The starting design was an 86-residue minibinder modeled against a lipocalin-like protein from Larkinella.

Target sequence: MKKVLIFLFALVTLAACKKDTEKAEEVTPKDPAAAIAGAYNVTSFSYEVNGESVVTYNKLPVTEDGVTVSAIANIEKTSEGKVSLVLLLKATGEQDQELDLGEYVAKADGSDYGIYSENGSQLAEIKSGKLDFQASGTSDGETVEIRFTGKK

Starting binder sequence: MRAYRYVLRYYRRLRRRRRRRLVRIRRVRIGDRTFYLFVFENEDTGNRIALVYDEDDDDEDRFRPGFAAVVYLFNVFLDNGVEFRR

All structures and binding outcomes here were computed, and none was measured.

The binder's third strand paired with the target's backbone at Val54 and Thr56. Its second helix laid Phe67, Val70, Val71 and Phe74 against a largely hydrophobic sheet surface that included target Phe45, Tyr47, Tyr57, Leu89, Leu99 and Leu101. Farther along, binder Phe77 and Phe84 met target Val144, and the binder's tail paired with the backbone of target Ser136. Binder arginines formed salt bridges with target Glu52 and Glu64. Each variant was built on the best design so far, called the template, and compared with it.

Modeling suggested that, upon R20Y, the binder gained affinity for the target. Arg20, in the binder's first strand, had formed a salt bridge with target Glu64. The tyrosine hydrogen-bonded to that glutamate and also rested against it, so the benefit may have come from adding surface contact while keeping a polar link. Elsewhere, binder Ile49 came against target Tyr57, while the second strand lost contact with target Val49 and Val54. This variant became the template.

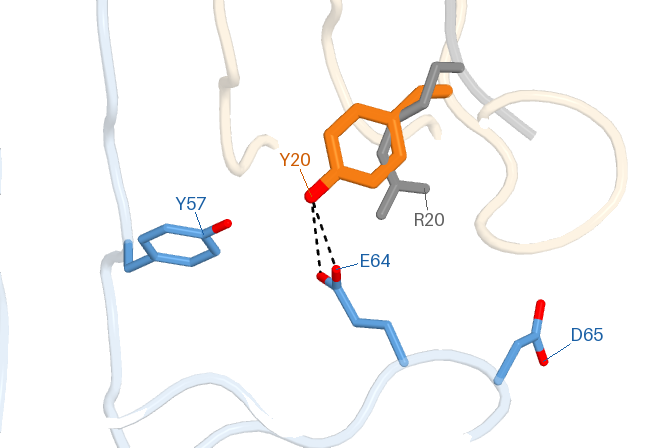
R20Y with target Tyr57, Glu64 and Asp65, showing the old side chain in gray, the new one in orange and target residues in blue. These views use one predicted model apiece and draw its polar contacts as dashes; some don't hold up in repeat predictions, and the text doesn't count them.

In this binder, R17N, R48V and A69F together were predicted to reduce binding. Binder Val48 kept the third strand's backbone pairing with target Thr56 and lay along Ser53 through Thr56. On the binder's helices, Asn17 met target Asp65 and Phe69 reached target Tyr47 and Val54. However, binder Leu73 lost target Val54, and binder Asn80 lost its hydrogen bond to target Ser139. The added bulk may have shifted the second helix, although no substitution was tested alone. The template stayed.

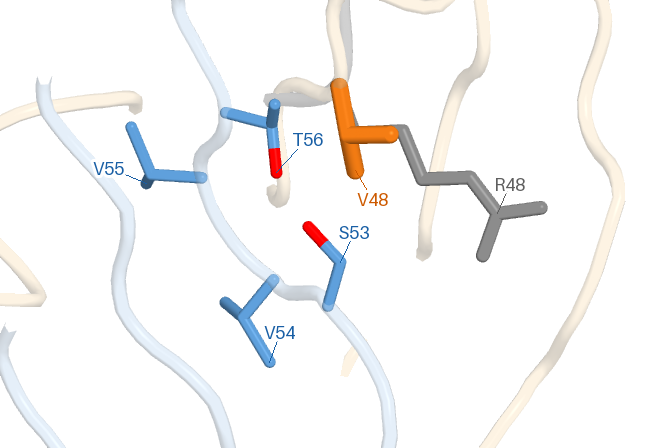
R48V beside target Ser53, Val54, Val55 and Thr56.

Variant V39I gave predicted affinity on a par with the template. In the binder's second strand, Val39 had only grazed target Ser53, whereas isoleucine leaned on Glu52. An extra methyl group beside a charged residue apparently offered little, and it was not kept.

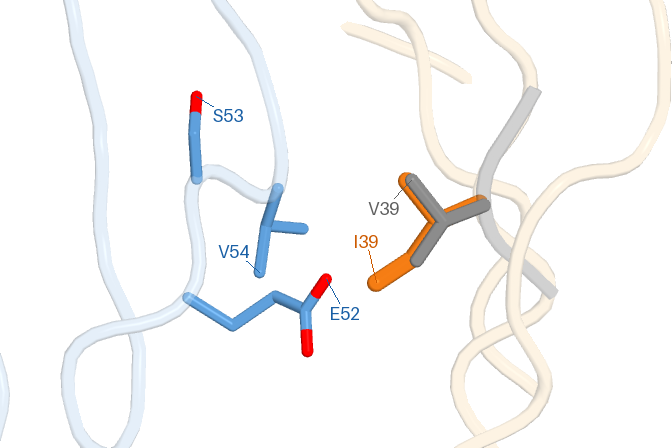
V39I near target Glu52, Ser53 and Val54.

The modeled grip of the F67R, V70F and F74W variant loosened greatly. All three substitutions lay in the binder's second helix. Phe67 had sat among target Phe45, Val55, Tyr57 and Val69, but arginine left them and formed a salt bridge with target Glu94. The larger binder Phe70 added target Leu89 and Leu99, while Trp74 lost both contact and a backbone hydrogen bond with target Tyr47. Strand pairing at target Val54 also disappeared. A salt bridge was probably poor compensation for a buried ring, though crowding at positions 70 and 74 could have contributed. The variant was dropped.

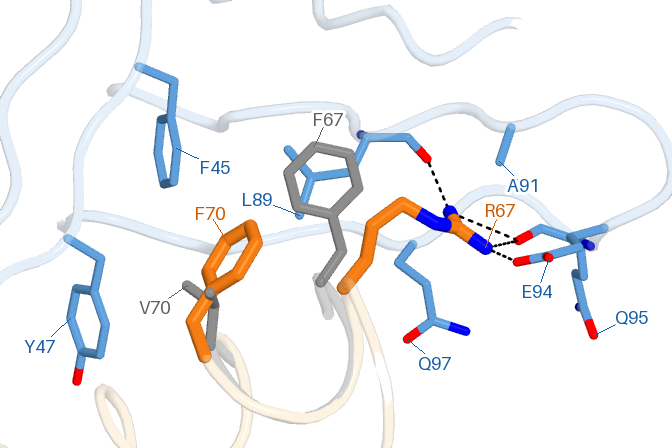
F67R and V70F among target Phe45, Tyr47, Leu89, Glu94 and Gln97.

The bottom line on Y20L, R26L and F77Y was that predicted binding hardly moved. Binder Leu20 lost target Glu64, and Leu26 still touched target Glu52 but could not form a salt bridge. Binder Tyr77 stayed against target Glu142 through Val144 while leaving Val49 and Ser139. New backbone hydrogen bonds from binder Arg29 and Gly31 to target Glu142 and Asp140 may have offset these losses. The template kept its tyrosine at position 20 and took none of the changes.

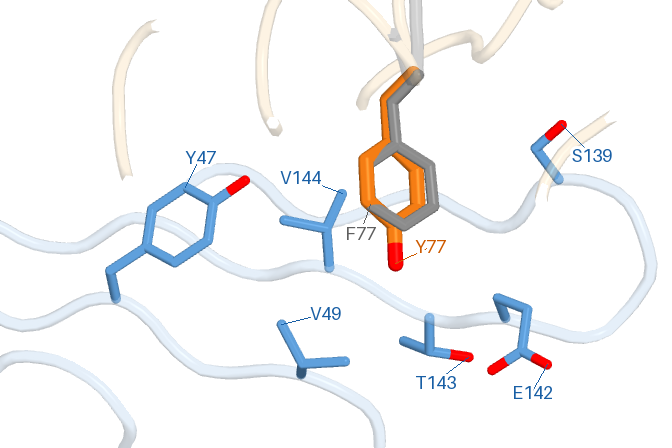
F77Y with target Val49, Ser139, Glu142, Thr143 and Val144.

The modeled complex suggested that L37I, versus the template, did not appreciably change binding. Leucine in the binder's second strand had just brushed target Val54, and isoleucine settled against both Val49 and Val54. Binder Ala50 meanwhile lost its backbone pairing with target Val54, possibly canceling the gain. Leucine was retained.

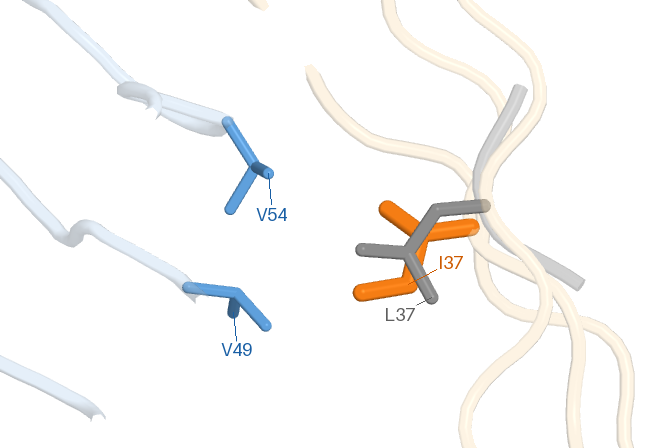
L37I beside target Val49 and Val54.

Modeling suggested that, with R18Y, A50F and F74Y, the binder retained about the same affinity. In a binder loop, Tyr18 stayed against target Glu64 and Val67 without the former salt bridge. Binder Phe50 preserved the strand pairing and extended to target Tyr47 and Val55. Binder Tyr74 gave up packing against target Tyr47 but hydrogen-bonded to the backbone of Asp100. There appeared to be room for these rings without a net benefit, and the template was unchanged.

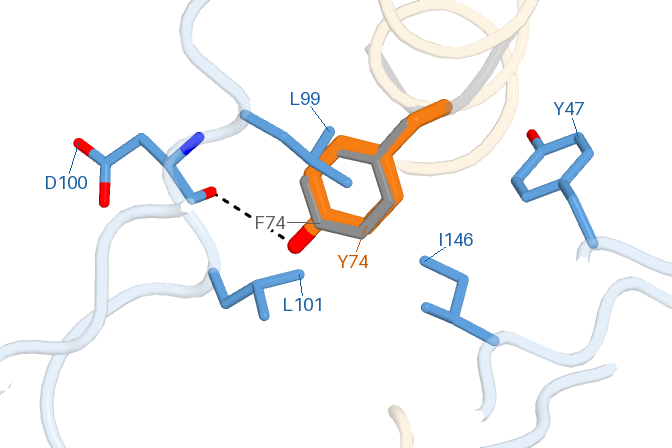
F74Y among target Tyr47, Leu99, Asp100, Leu101 and Ile146.

In this binder, R18G, F67W and R85E together boosted predicted binding. Binder Trp67 kept most of phenylalanine's neighbors, traded target Val55 for Leu60, and added hydrogen bonds to the target backbone at Ser70 and Lys90. Gly18 gave up the binder loop's hold on target Glu64, but neighboring Arg17 took over the salt bridge. Binder Glu85 kept the same backbone bonds to target Ser136 despite its reversed charge. Tryptophan was the likeliest contributor, since its broad ring and NH group suit a hydrophobic pocket bordered by backbone carbonyls, but its effect was not isolated. All three substitutions joined R20Y in the template.

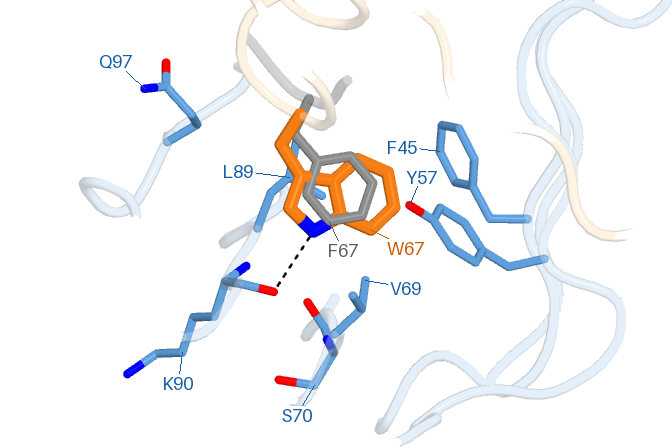
F67W among target Phe45, Tyr57, Val69, Ser70, Leu89, Lys90 and Gln97.

Variant V28I, R29E and D61F came out level with the template in predicted affinity. In the binder's first strand, Ile28 reached target Val49, where valine had only skimmed Glu142. Binder position 29 remained marginal to target Glu142 with either charge, and position 61 made no lasting contact before or after. These sites seemed peripheral, and none of the changes was kept.

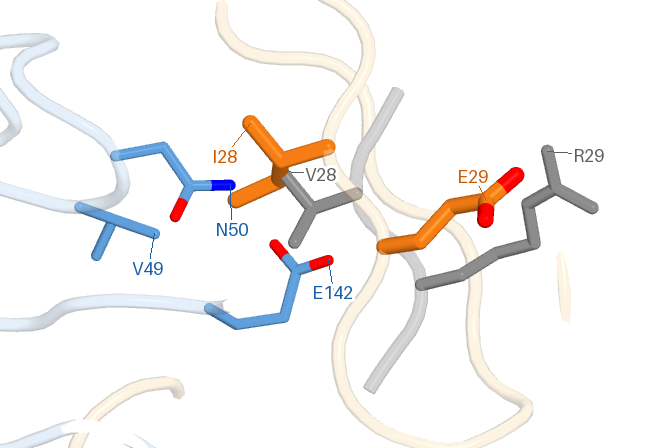
V28I and R29E near target Val49, Asn50 and Glu142.

The computed grip of the R48Q, N80D and E83V variant neither tightened nor loosened. Binder Gln48 lost arginine's salt bridge to target Glu52 but preserved the backbone pairing with Thr56, which suggested that this salt bridge was dispensable. Binder Asp80 hydrogen-bonded to target Ser139 while sitting near the like charge of Asp140, and binder Val83 stayed at the fringe of the interface. The template stood.

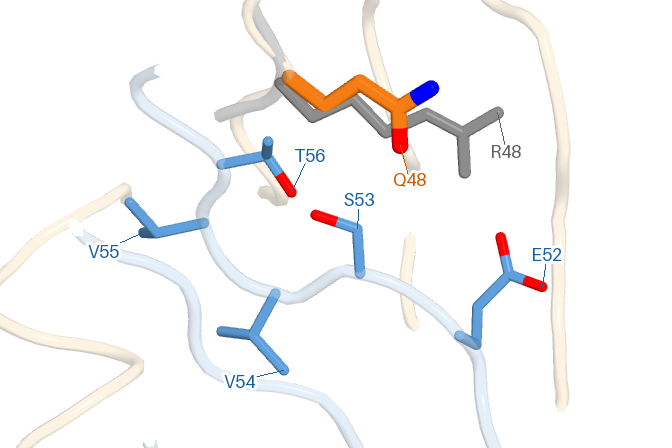
R48Q along target Glu52 through Thr56.

For Y20L, I49T and A68D, the bottom line was poorer predicted binding. Binder Leu20 again lost target Glu64, and this time binder Arg17 also lost its salt bridge there and its contact with target Val67. Thr49 in the third strand, like the isoleucine before it, scarcely reached the target, while Asp68 in the second helix met target Gln97. Because Y20L had been tolerated in another combination, the wider loss around Glu64 or the new polar side chains were more plausible causes than loss of the tyrosine alone. The variant was set aside.

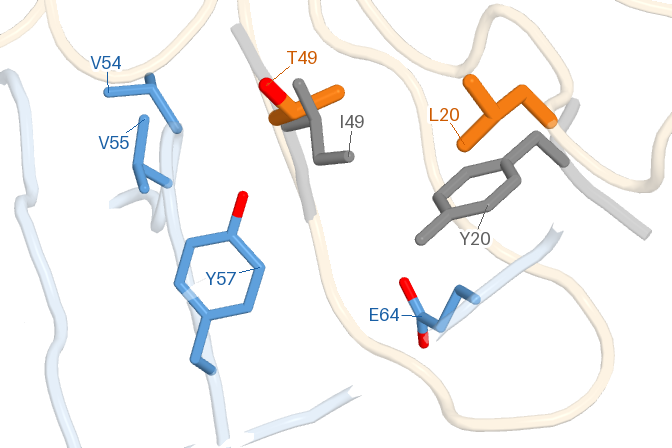
I49T and Y20L with target Val54, Val55, Tyr57 and Glu64.

The modeled complex suggested that A68H left binding much as it was in the template. Histidine made fuller contact with target Gln97 than alanine had, but binder Trp67 and Val71 lost theirs with the same residue. The helix seemed merely to exchange one way of touching Gln97 for another, and alanine stayed.

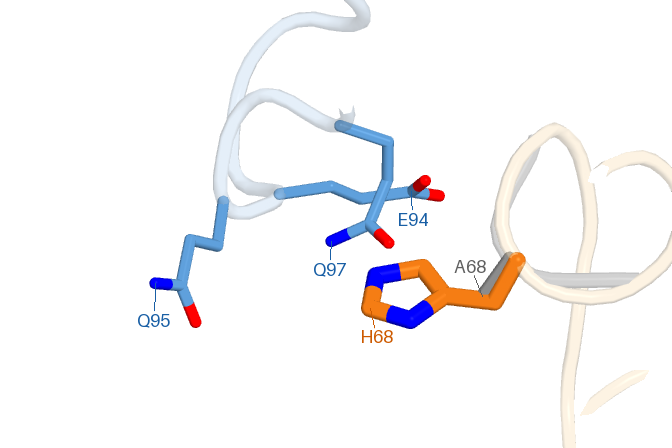
A68H near target Glu94, Gln95 and Gln97.

Upon R26L, I30V and E85S, the binder was predicted to retain its affinity. In its first strand, Leu26 gave up the salt bridge to target Glu52, and the shorter Val30 drew back from target Glu142. Binder Ser85 kept the bonds to target Ser136, as expected for links made through the backbone. The first-strand contacts lost here appeared to matter little, and the template was unchanged.

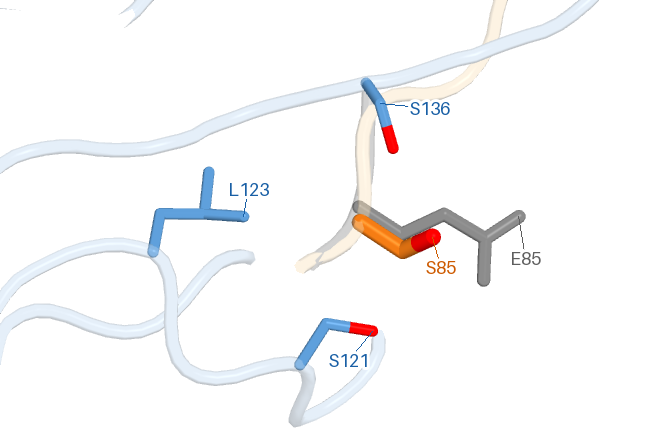
E85S beside target Ser121, Leu123 and Ser136.

In this binder, P65S did not noticeably alter computed binding. Pro65, just ahead of the binder's second helix, had made only glancing contact with target Glu94, and serine made no persistent contact. Neither that touch nor proline's rigidity seemed important to the interface. The substitution was not carried forward.

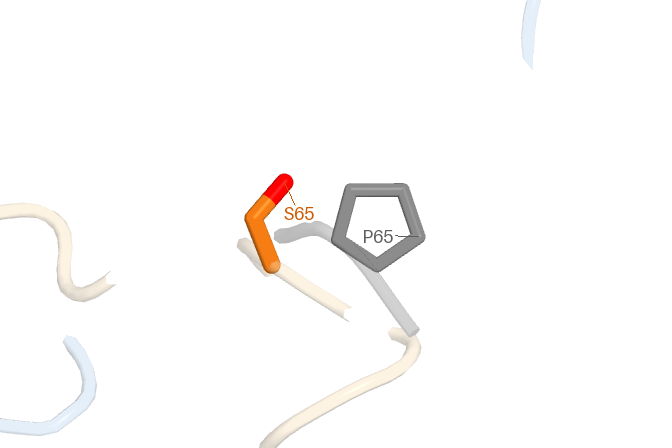
P65S on the binder, with no target residue near enough to be drawn.

Variant R26H, N47S and V70R gave a large loss of predicted affinity. Binder Val70 had rested on target Phe45 and Val55, and arginine kept only Val55. In the binder's third strand, Ser47 lost asparagine's hydrogen bonds to target Asn58 and most of its contact with Tyr57. Binder His26 replaced the salt bridge to target Glu52 with a hydrogen bond, and binder Trp67 lost target Leu60. Since position 26 had tolerated leucine, the likelier causes were a charge on the hydrophobic helix face and the weakened strand contacts, which could not be separated here. The variant was dropped.

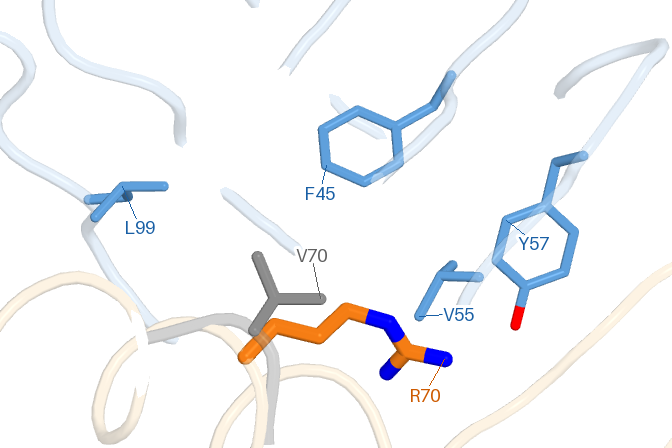
V70R among target Phe45, Val55, Tyr57 and Leu99.

The predicted grip of the A68S, L73D and N80V variant was about as firm as the template's. Along the binder's second helix, Ser68 came against target Gln97, and Val80 lost the backbone hydrogen bond to target Ser139. Binder Asp73 still lay against target Tyr47 and hydrogen-bonded to it, as leucine had done through its backbone. Position 73 probably sat near enough to the edge of the hydrophobic face to accept a charge, given a polar partner. None of the three was kept.

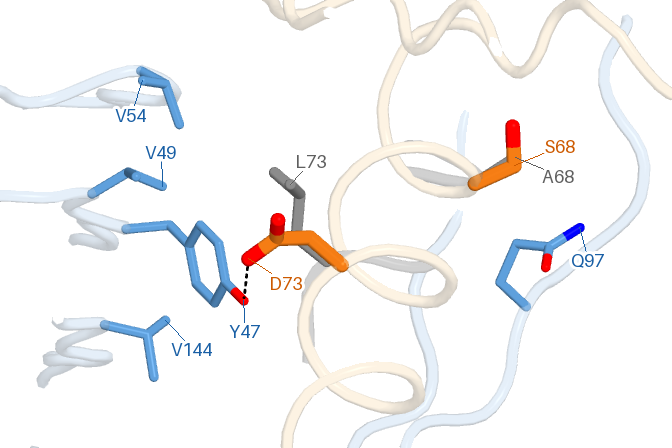
L73D and A68S with target Tyr47, Val49, Val54, Gln97 and Val144.

The net result of L37I, N42S and N80D was essentially unaffected binding in the model. In the binder's second strand, Ile37 rested on target Val54 just as leucine had, while the shorter Ser42 lost the hydrogen bond to target Glu64. Binder Asp80 again replaced a backbone bond to target Ser139 with a side-chain one, close to the negative charge of target Asp140. The link from position 42 may have been expendable because binder Arg17 and Tyr20 also held Glu64. The template stayed as it was.

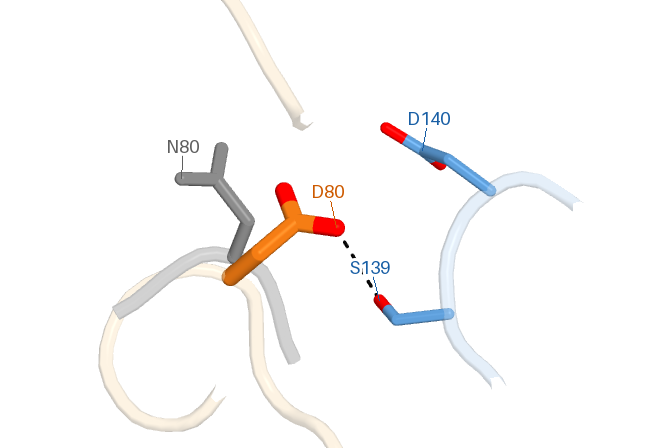
N80D beside target Ser139 and Asp140.

The modeled complex suggested that T45Q, N47Y and E85T made little difference to binding. Binder Gln45 kept the loop's backbone hydrogen bond to target Asn58. The tyrosine at binder position 47 lost asparagine's bonds to Asn58 but spread across target Tyr57, Val62 and Glu64, perhaps compensating in a way the small serine could not. Binder Thr85 stayed paired with target Ser136 and touched Ser121. The template was retained.

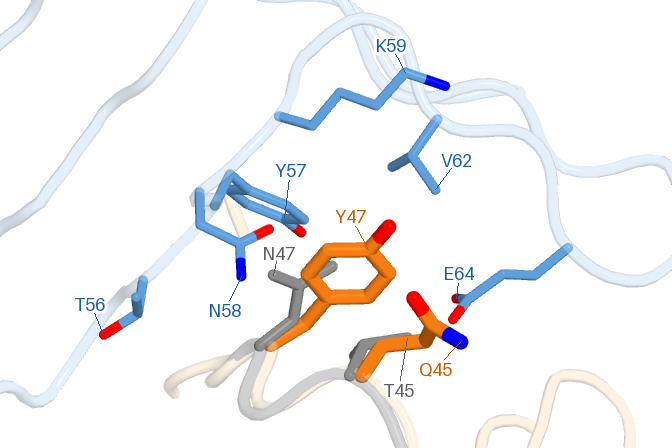
N47Y and T45Q with target Tyr57, Asn58, Val62 and Glu64.

Modeling suggested that, upon W67M, F77K and E85Q, the binder lost affinity for the target. Binder Met67 kept target Tyr57, Leu89 and Gln97, but lost Phe45, Leu60, Val69 and Lys90, along with both of tryptophan's hydrogen bonds. Binder Lys77 stayed against target Val144 and formed a salt bridge with Glu142, where the phenyl ring had rested. Binder Gln85 preserved the backbone bonds to target Ser136. A less completely filled pocket was a plausible cause, though the loss of the ring at position 77 could have shared in it. The variant was not kept.

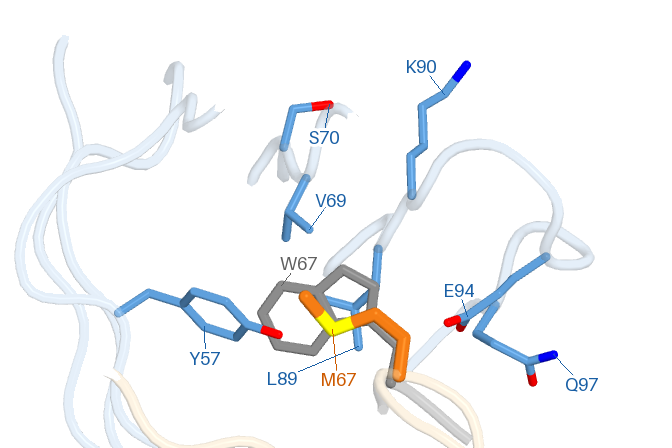
W67M among target Tyr57, Val69, Ser70, Leu89, Lys90 and Gln97.

The best design overall carried R18G, R20Y, F67W and R85E. Its predicted binding was far better than that of the starting design, and its interface was modeled with confidence.

Final binder sequence: MRAYRYVLRYYRRLRRRGRYRLVRIRRVRIGDRTFYLFVFENEDTGNRIALVYDEDDDDEDRFRPGWAAVVYLFNVFLDNGVEFER

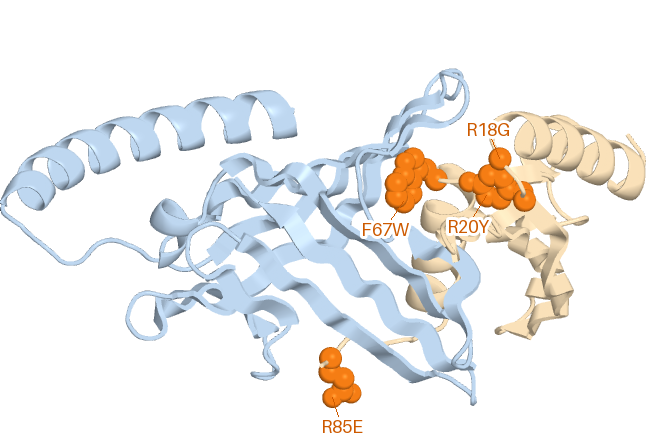
The whole final complex, with the target in pale blue, the binder in pale orange and the side chains that differ from the start as orange spheres.

Taken together, the predictions favored a binder that laid a hydrophobic helix face across the target's sheet. At binder position 67 they favored a large aromatic side chain, with tryptophan both filling the pocket among target Phe45, Tyr57, Leu60, Val69 and Leu89 and hydrogen-bonding to the nearby backbone. The best design backed it with a small hydrophobic residue at 70, a ring at 74 against target Leu99 and Leu101, and rings at 77 and 84 against target Val144. Tyrosine was tolerated at 74 and 77. Around target Glu64, the models favored tyrosine at binder position 20, supported by arginine at 17, and binder position 47 appeared to need a side chain large enough to reach target Tyr57.

Backbone pairing from binder positions 48 and 85 to target Thr56 and Ser136 persisted with every side chain tried, and the salt bridges from binder positions 26 and 48 to target Glu52 each seemed dispensable. The predictions argued against arginine at binder position 67 or 70, giving up the rings at 67 and 77, added bulk at 69, 70 and 74, and losing several links to target Glu64 at once. Each of those cautions came from combined substitutions and so remained an inference.